The target is large ribosomal subunit protein bL9 from the Patescibacteria group.

Target sequence: MKVILMADVKDLGKEGEIIEVSDGHARNFLFPQNLAVAATADSLKKKSEKEAALTRKEHKEMSIAGDLAASLEGFELVIQEKVSDGGVLYAAVTGKTIADALKKEGYKIDTEWVELAHALKEPGECTVCISLPHGFEAEIKVIIEPK

Starting minibinder sequence: SEEEAKERETERLLREGLEILLDRMDRDMEKVRGNPRRRRKTVRKHALLAVRQRRRILERAAQ

Predicted structure:
Amino acid sequence: MKVILMADVKDLGKEGEIIEVSDGHARNFLFPQNLAVAATADSLKKKSEKEAALTRKEHKEMSIAGDLAASLEGFELVIQEKVSDGGVLYAAVTGKTIADALKKEGYKIDTEWVELAHALKEPGECTVCISLPHGFEAEIKVIIEPK
Amino acid sequence: SEEEAKERETERLLREGLEILLDRMDRDMEKVRGNPRRRRKTVRKHALLAVRQRRRILERAAQ
Repeated sequence: MKVILMADVKDLGKEGEIIEVSDGHARNFLFPQNLAVAATADSLKKKSEKEAALTRKEHKEMSIAGDLAASLEGFELVIQEKVSDGGVLYAAVTGKTIADALKKEGYKIDTEWVELAHALKEPGECTVCISLPHGFEAEIKVIIEPK
Repeated sequence: SEEEAKERETERLLREGLEILLDRMDRDMEKVRGNPRRRRKTVRKHALLAVRQRRRILERAAQ
């Protein structure tokens, strides 16, 4: 009978492969251990639906990242911080600072996506790259103003 | 092979990434209907996003 492997099985094949096995091997070994299911129309339909659902999930994730990149590109983020007499910020602006400020603006971003090699220690403006999942990225302008 | 599977995944990411950005561009273009200057800026913006996404995906594939 034909079966669909539910896991990698040594000497038989990999998860998701359809292979021919003896009825005894399927019924006495593979099925009881949940290593395979019969390759019936119903079982093949369930497999096809699972693969389609994963593809839709990945596409949705990419859509969210791409839309976020388009929304962020060229966005001007104003951050106000106290400045010392020497022109240095009392609290340096870090990737977390930028991520938190973006979240307050309604952007669902991860702190780890903010590319900032060194904390920003002086007022001014700079371009900061946000590296999103699936290769999307956007550049924002961070404007640090004295408070 | 693993190399062939990696190439197919790379091409999928590039194709789907471009499709997503083009669909977003079309939606943004409706917001600036009748404004040629803003429409040109919208096209340039999404072209830049696509070039960046392509570069990042290709860099990842070269590792």

Every structure described here, and every gain, loss or lack of change, is a computed estimate rather than a measurement.

## R24Y

What happens when R24Y puts an aromatic ring on the binder's first helix? The design is predicted to bind far worse than the start. R24 forms a salt bridge with target D67 and a hydrogen bond to its backbone. Tyrosine keeps the contact with target A70 and the hydrogen bond to S71, but merely rests against D67, suggesting that a rigid, neutral ring suits this spot poorly.

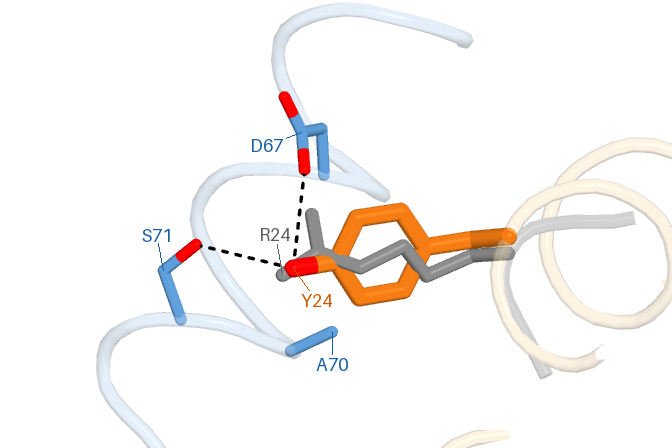
R24Y beside target D67, A70 and S71, with the old side chain gray, the new one orange and target residues blue. These views use one predicted model apiece and draw its polar contacts as dashes; the discussion ignores those that don't recur across predictions.

## L49M

How does L49M, which trades one hydrophobic side chain for another on the second helix, compare with the start? It brings a large predicted loss. Both residues lie against target A69, A70 and E73, so these contacts do not explain it. Perhaps branched leucine fits more snugly than flexible methionine.

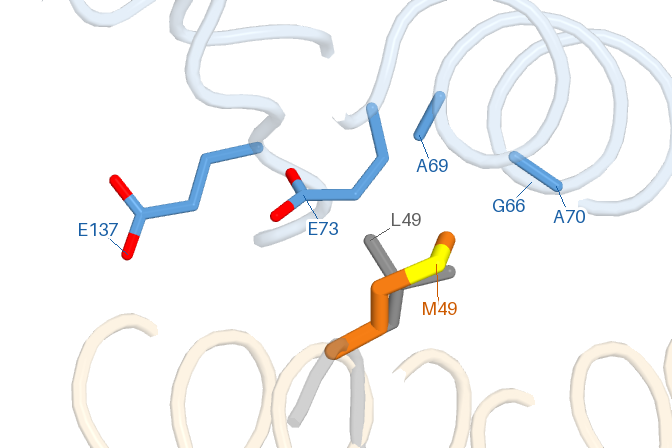
L49M with target G66, A69, A70, E73 and E137.

## R56S

And if R56S shortens a side chain farther along that helix? This is expected to help, and it gives the best design so far. Arginine forms salt bridges with target E115 and E137 and lies against G135 and E137, while serine keeps only the G135 contact. A small residue may sit more comfortably beside this glycine. Binder E9 also comes near the like-charged target E58, but it does so in both earlier designs too, so that probably decides little.

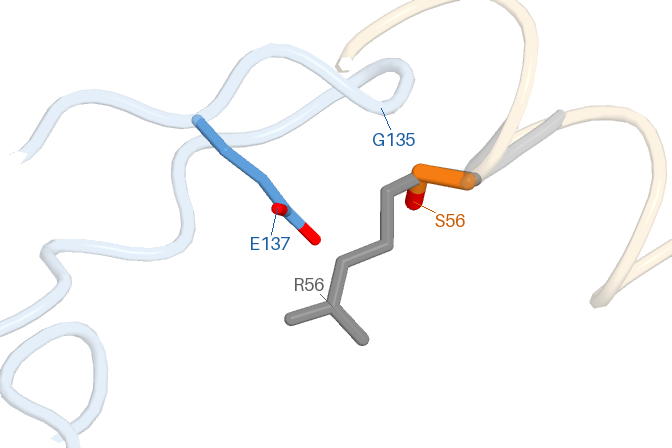
R56S with target G135 and E137, the old binder laid onto the new pose.

## R44N

With S56 carried forward, what does R44N do on the second helix? It is predicted to be harmful. Neither residue holds a steady contact with the target, yet the binder shifts and its I57 loses touch with target G135. Asparagine favors helices less than arginine does, which could account for an indirect effect.

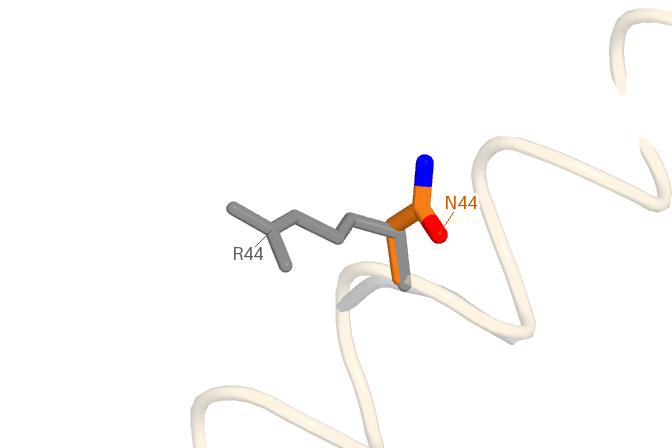
R44N, with the old binder laid onto the new pose and no target residue close enough to show.

## V51R

What about V51R, which adds a charge to the second helix? This mutation is expected to hurt badly. V51 has no stable partner on the target, and with arginine the binder can no longer be placed reliably. There may be no room for a long, charged side chain, though that remains a guess.

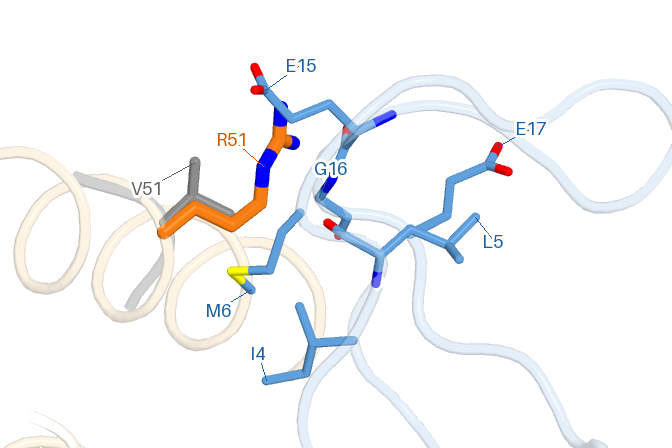
V51R laid onto the earlier pose, near target I4, L5, M6, E15, G16 and E17.

## R54D

Suppose R54D reverses a charge one turn along: what follows? The predicted loss is large. R54 makes no lasting target contact, and the aspartate design has no trustworthy pose to inspect. Aspartate is a poor helix former, and its charge might also disturb the binder's own interactions.

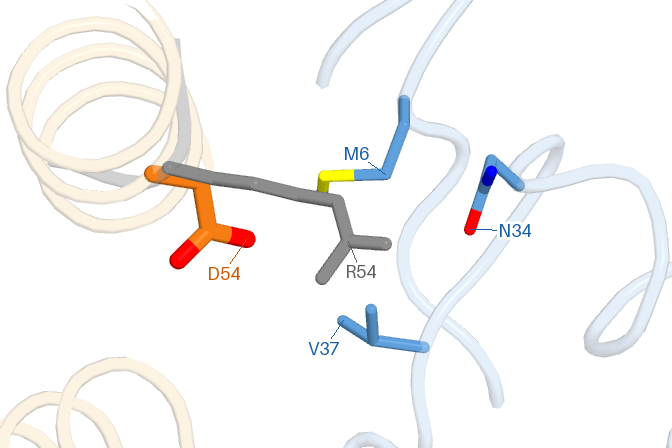
R54D laid onto the earlier pose, near target M6, N34 and V37.

## E19D

Does it matter if E19D shortens an acidic side chain on the first helix? The change is predicted to be harmless, with no gain, and is not kept. Neither residue engages the target steadily. The binder does adopt a different pose, so similar outcomes need not mean similar interfaces.

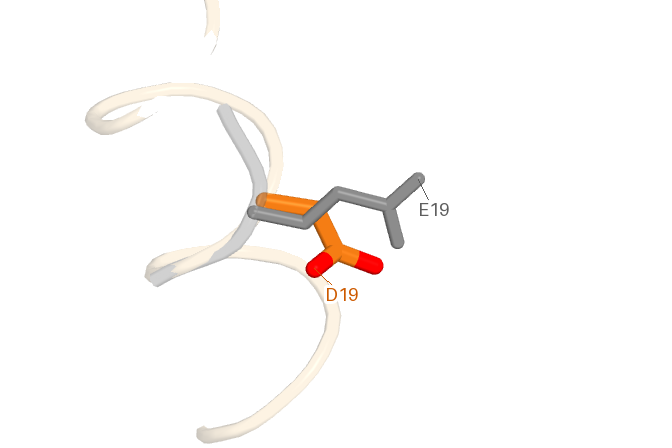
E19D, with the old binder laid onto the new pose.

## R54Y

How does position 54 respond to a ring, in R54Y? Predicted binding is about level with the best design so far, and R54 stays. The pose shifts, but tyrosine, like arginine, finds no steady partner. The positive charge thus seems dispensable, and the trouble with R54D more likely lies in aspartate itself.

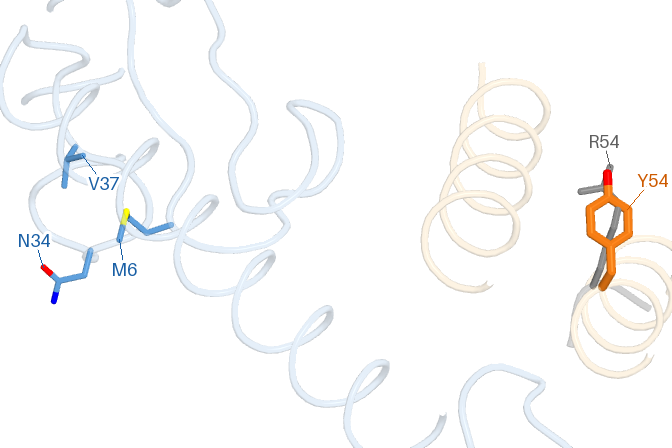
R54Y with target M6, N34 and V37.

## R24Q

What if position 24 becomes neutral but stays flexible, through R24Q? Little change in binding is expected, and R24 is retained. The contacts with target D67, A70 and S71 all disappear from this position, and the binder sits differently. That new arrangement may compensate, so the result does not show that glutamine can do arginine's job.

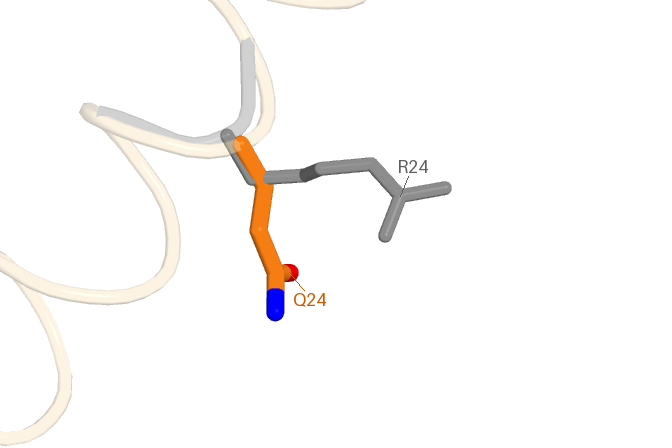
R24Q, with the old binder overlaid on the new pose.

## R52N

What comes of R52N, a shorter, uncharged residue on the second helix? It is predicted to be roughly neutral and is not carried forward. R52 forms salt bridges with target E73 and E139 and leans on E137 and E139. Asparagine has no steady contact, and here too a different pose may make up for what is lost.

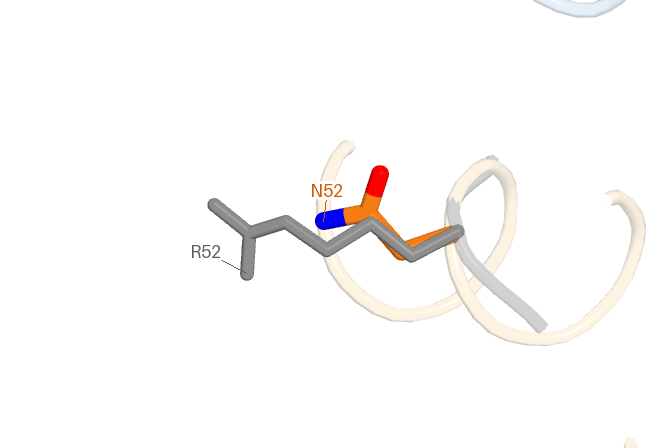
R52N, with the old binder overlaid on the new pose.

## G17D

How does the first helix take G17D, which adds a side chain where there was none? The design is predicted to bind much worse. G17 only grazes target M62 and F136, and with aspartate no dependable pose emerges. A plausible reading is that glycine lets the helix approach these hydrophobic residues, where a carboxylate would be crowded and cut off from water.

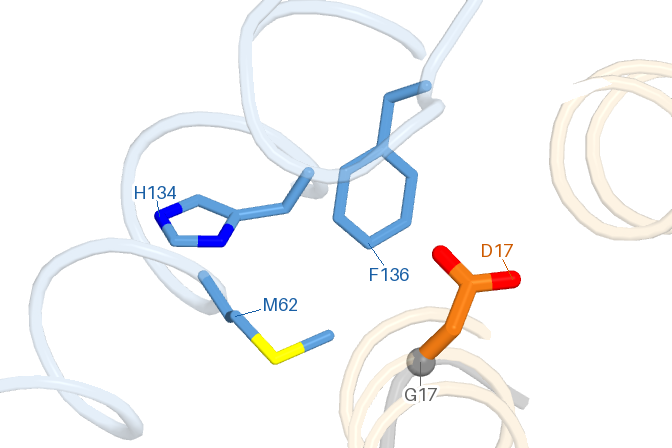
G17D laid onto the earlier pose, near target M62, H134 and F136.

## R52F

Back at position 52, what does the aromatic mutation R52F bring? A large loss is predicted. Phenylalanine cannot form arginine's salt bridges to target E73 and E139, and the binder's placement becomes uncertain. Since asparagine also lacks the charge and is tolerated, the likelier problem is a bulky hydrophobic ring facing an acidic patch.

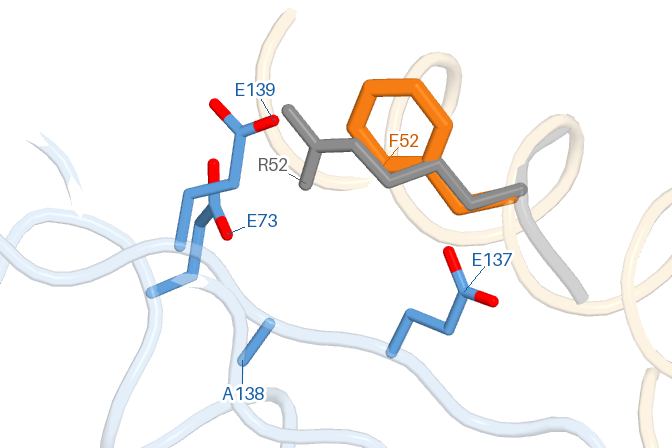
R52F laid onto the earlier pose, near target E73, E137, A138 and E139.

## S56D

Where does S56D, a negative charge at position 56, leave the design? It is predicted to bind about as well, so serine stays. The serine's contact with target G135 is gone, and aspartate makes no steady contact in the different pose that results. Both short residues fare better than the original arginine, hinting that size matters more here than charge.

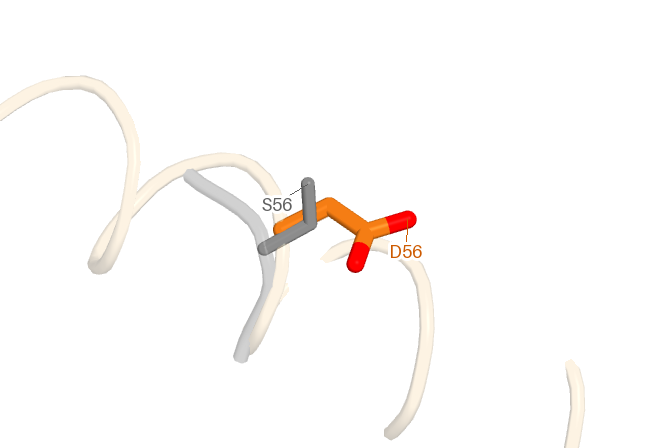
S56D, with the old binder laid onto the new pose.

## Q53F

What happens when Q53F replaces a polar amide on the second helix with a ring? The result is a predicted gain, making R56S+Q53F the best design so far. Glutamine hydrogen-bonds to the backbone of target H134 and touches G135 and F136. Phenylalanine gives up that bond but keeps both neighbors, and probably offers F136 a better hydrophobic partner.

The pose also shifts: binder S56 gains a hydrogen bond to the backbone of target G135, binder I57 leaves that glycine, and binder E16 nears the like-charged target E58. The gain may reflect this resettling as well as the ring.

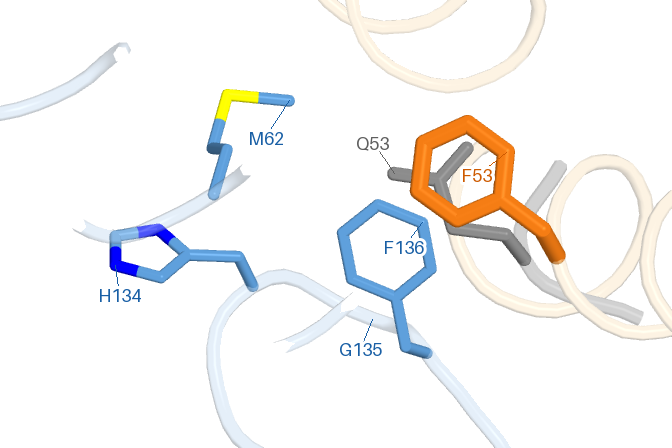
Q53F with target M62, H134, G135 and F136.

## R24Y alongside F53 and S56

How does R24Y fare now that F53 and S56 are in place? Once again it is expected to hurt greatly. Tyrosine preserves the contact with target A70 and the hydrogen bond to S71, but loses D67 altogether. The same outcome in two backgrounds suggests that this ring cannot replace arginine's hold on the aspartate.

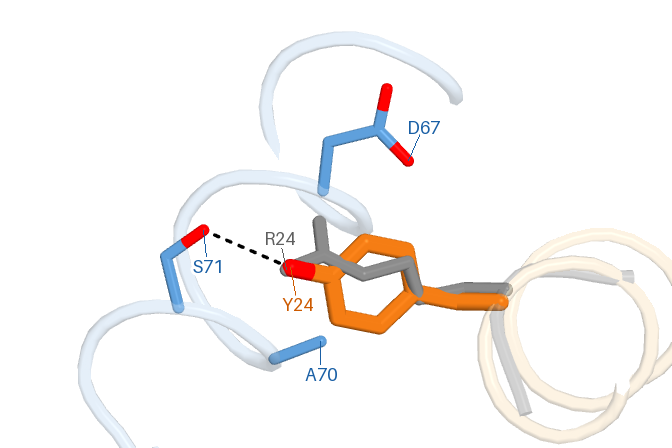
R24Y with target D67, A70 and S71.

## P36R

Does P36R, near the beginning of the second helix, change anything? It is predicted to make no real difference, and proline is kept. Neither residue has a steady target contact, which fits a position with little role in the interface.

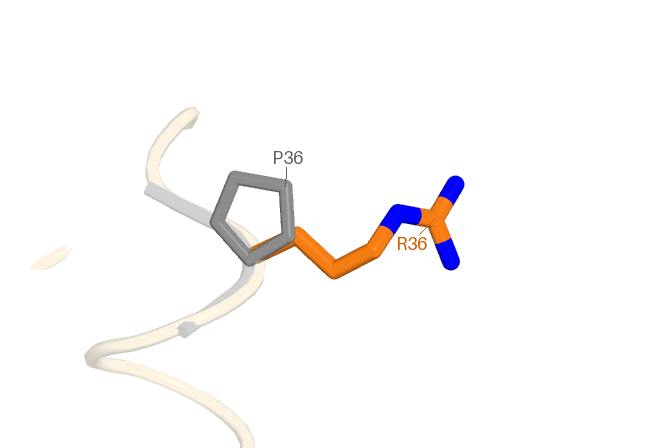
P36R, with no target residue close enough to show.

## F53Y

What does a hydroxyl on the ring do, in F53Y? The mutation is predicted to be harmless but no improvement, so F53 remains. Tyrosine lies against target G135 and F136 just as phenylalanine does, suggesting that the shared ring is what counts.

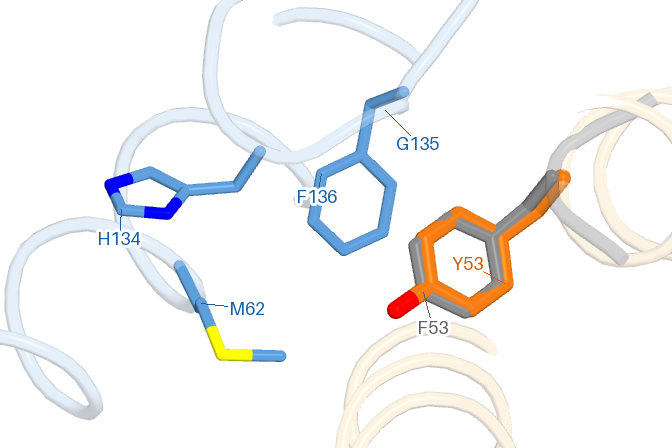
F53Y with target M62, H134, G135 and F136.

## What this target wants

The best design overall is R56S+Q53F, which is predicted to bind far better than the start and has a confidently modelled interface.

Final sequence: SEEEAKERETERLLREGLEILLDRMDRDMEKVRGNPRRRRKTVRKHALLAVRFRRSILERAAQ

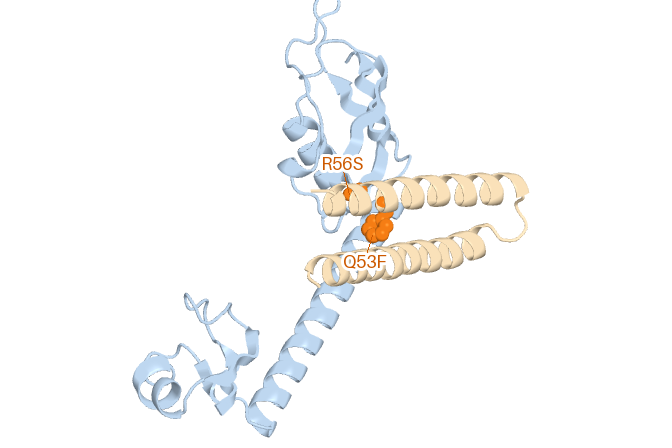
The final complex, with the target pale blue, the binder pale orange and the changed side chains, F53 and S56, as orange spheres.

The predictions favor a hydrophobic center spanning both binder helices. L13 and I20 cover target M62, L21 meets target G66 and F136, and L49, where leucine is much preferred to methionine, joins K45 against target A70 and E73. Beside target G135 and F136, they favor an aromatic ring at 53, either phenylalanine or tyrosine, and a small residue such as serine at 56, even at the cost of salt bridges.

Around this center, binder arginines meet target acids: R12 pairs with E58, R24 and R27 with D67, and R52 with E73 and E139. Glutamine at 24 and asparagine at 52 are tolerated, but only with a different pose and no predicted gain.

The predictions argue against tyrosine at 24, phenylalanine at 52 and aspartate in place of G17. They also disfavor R44N, V51R and R54D, a reminder that a binder position with no steady target contact is not necessarily free to change.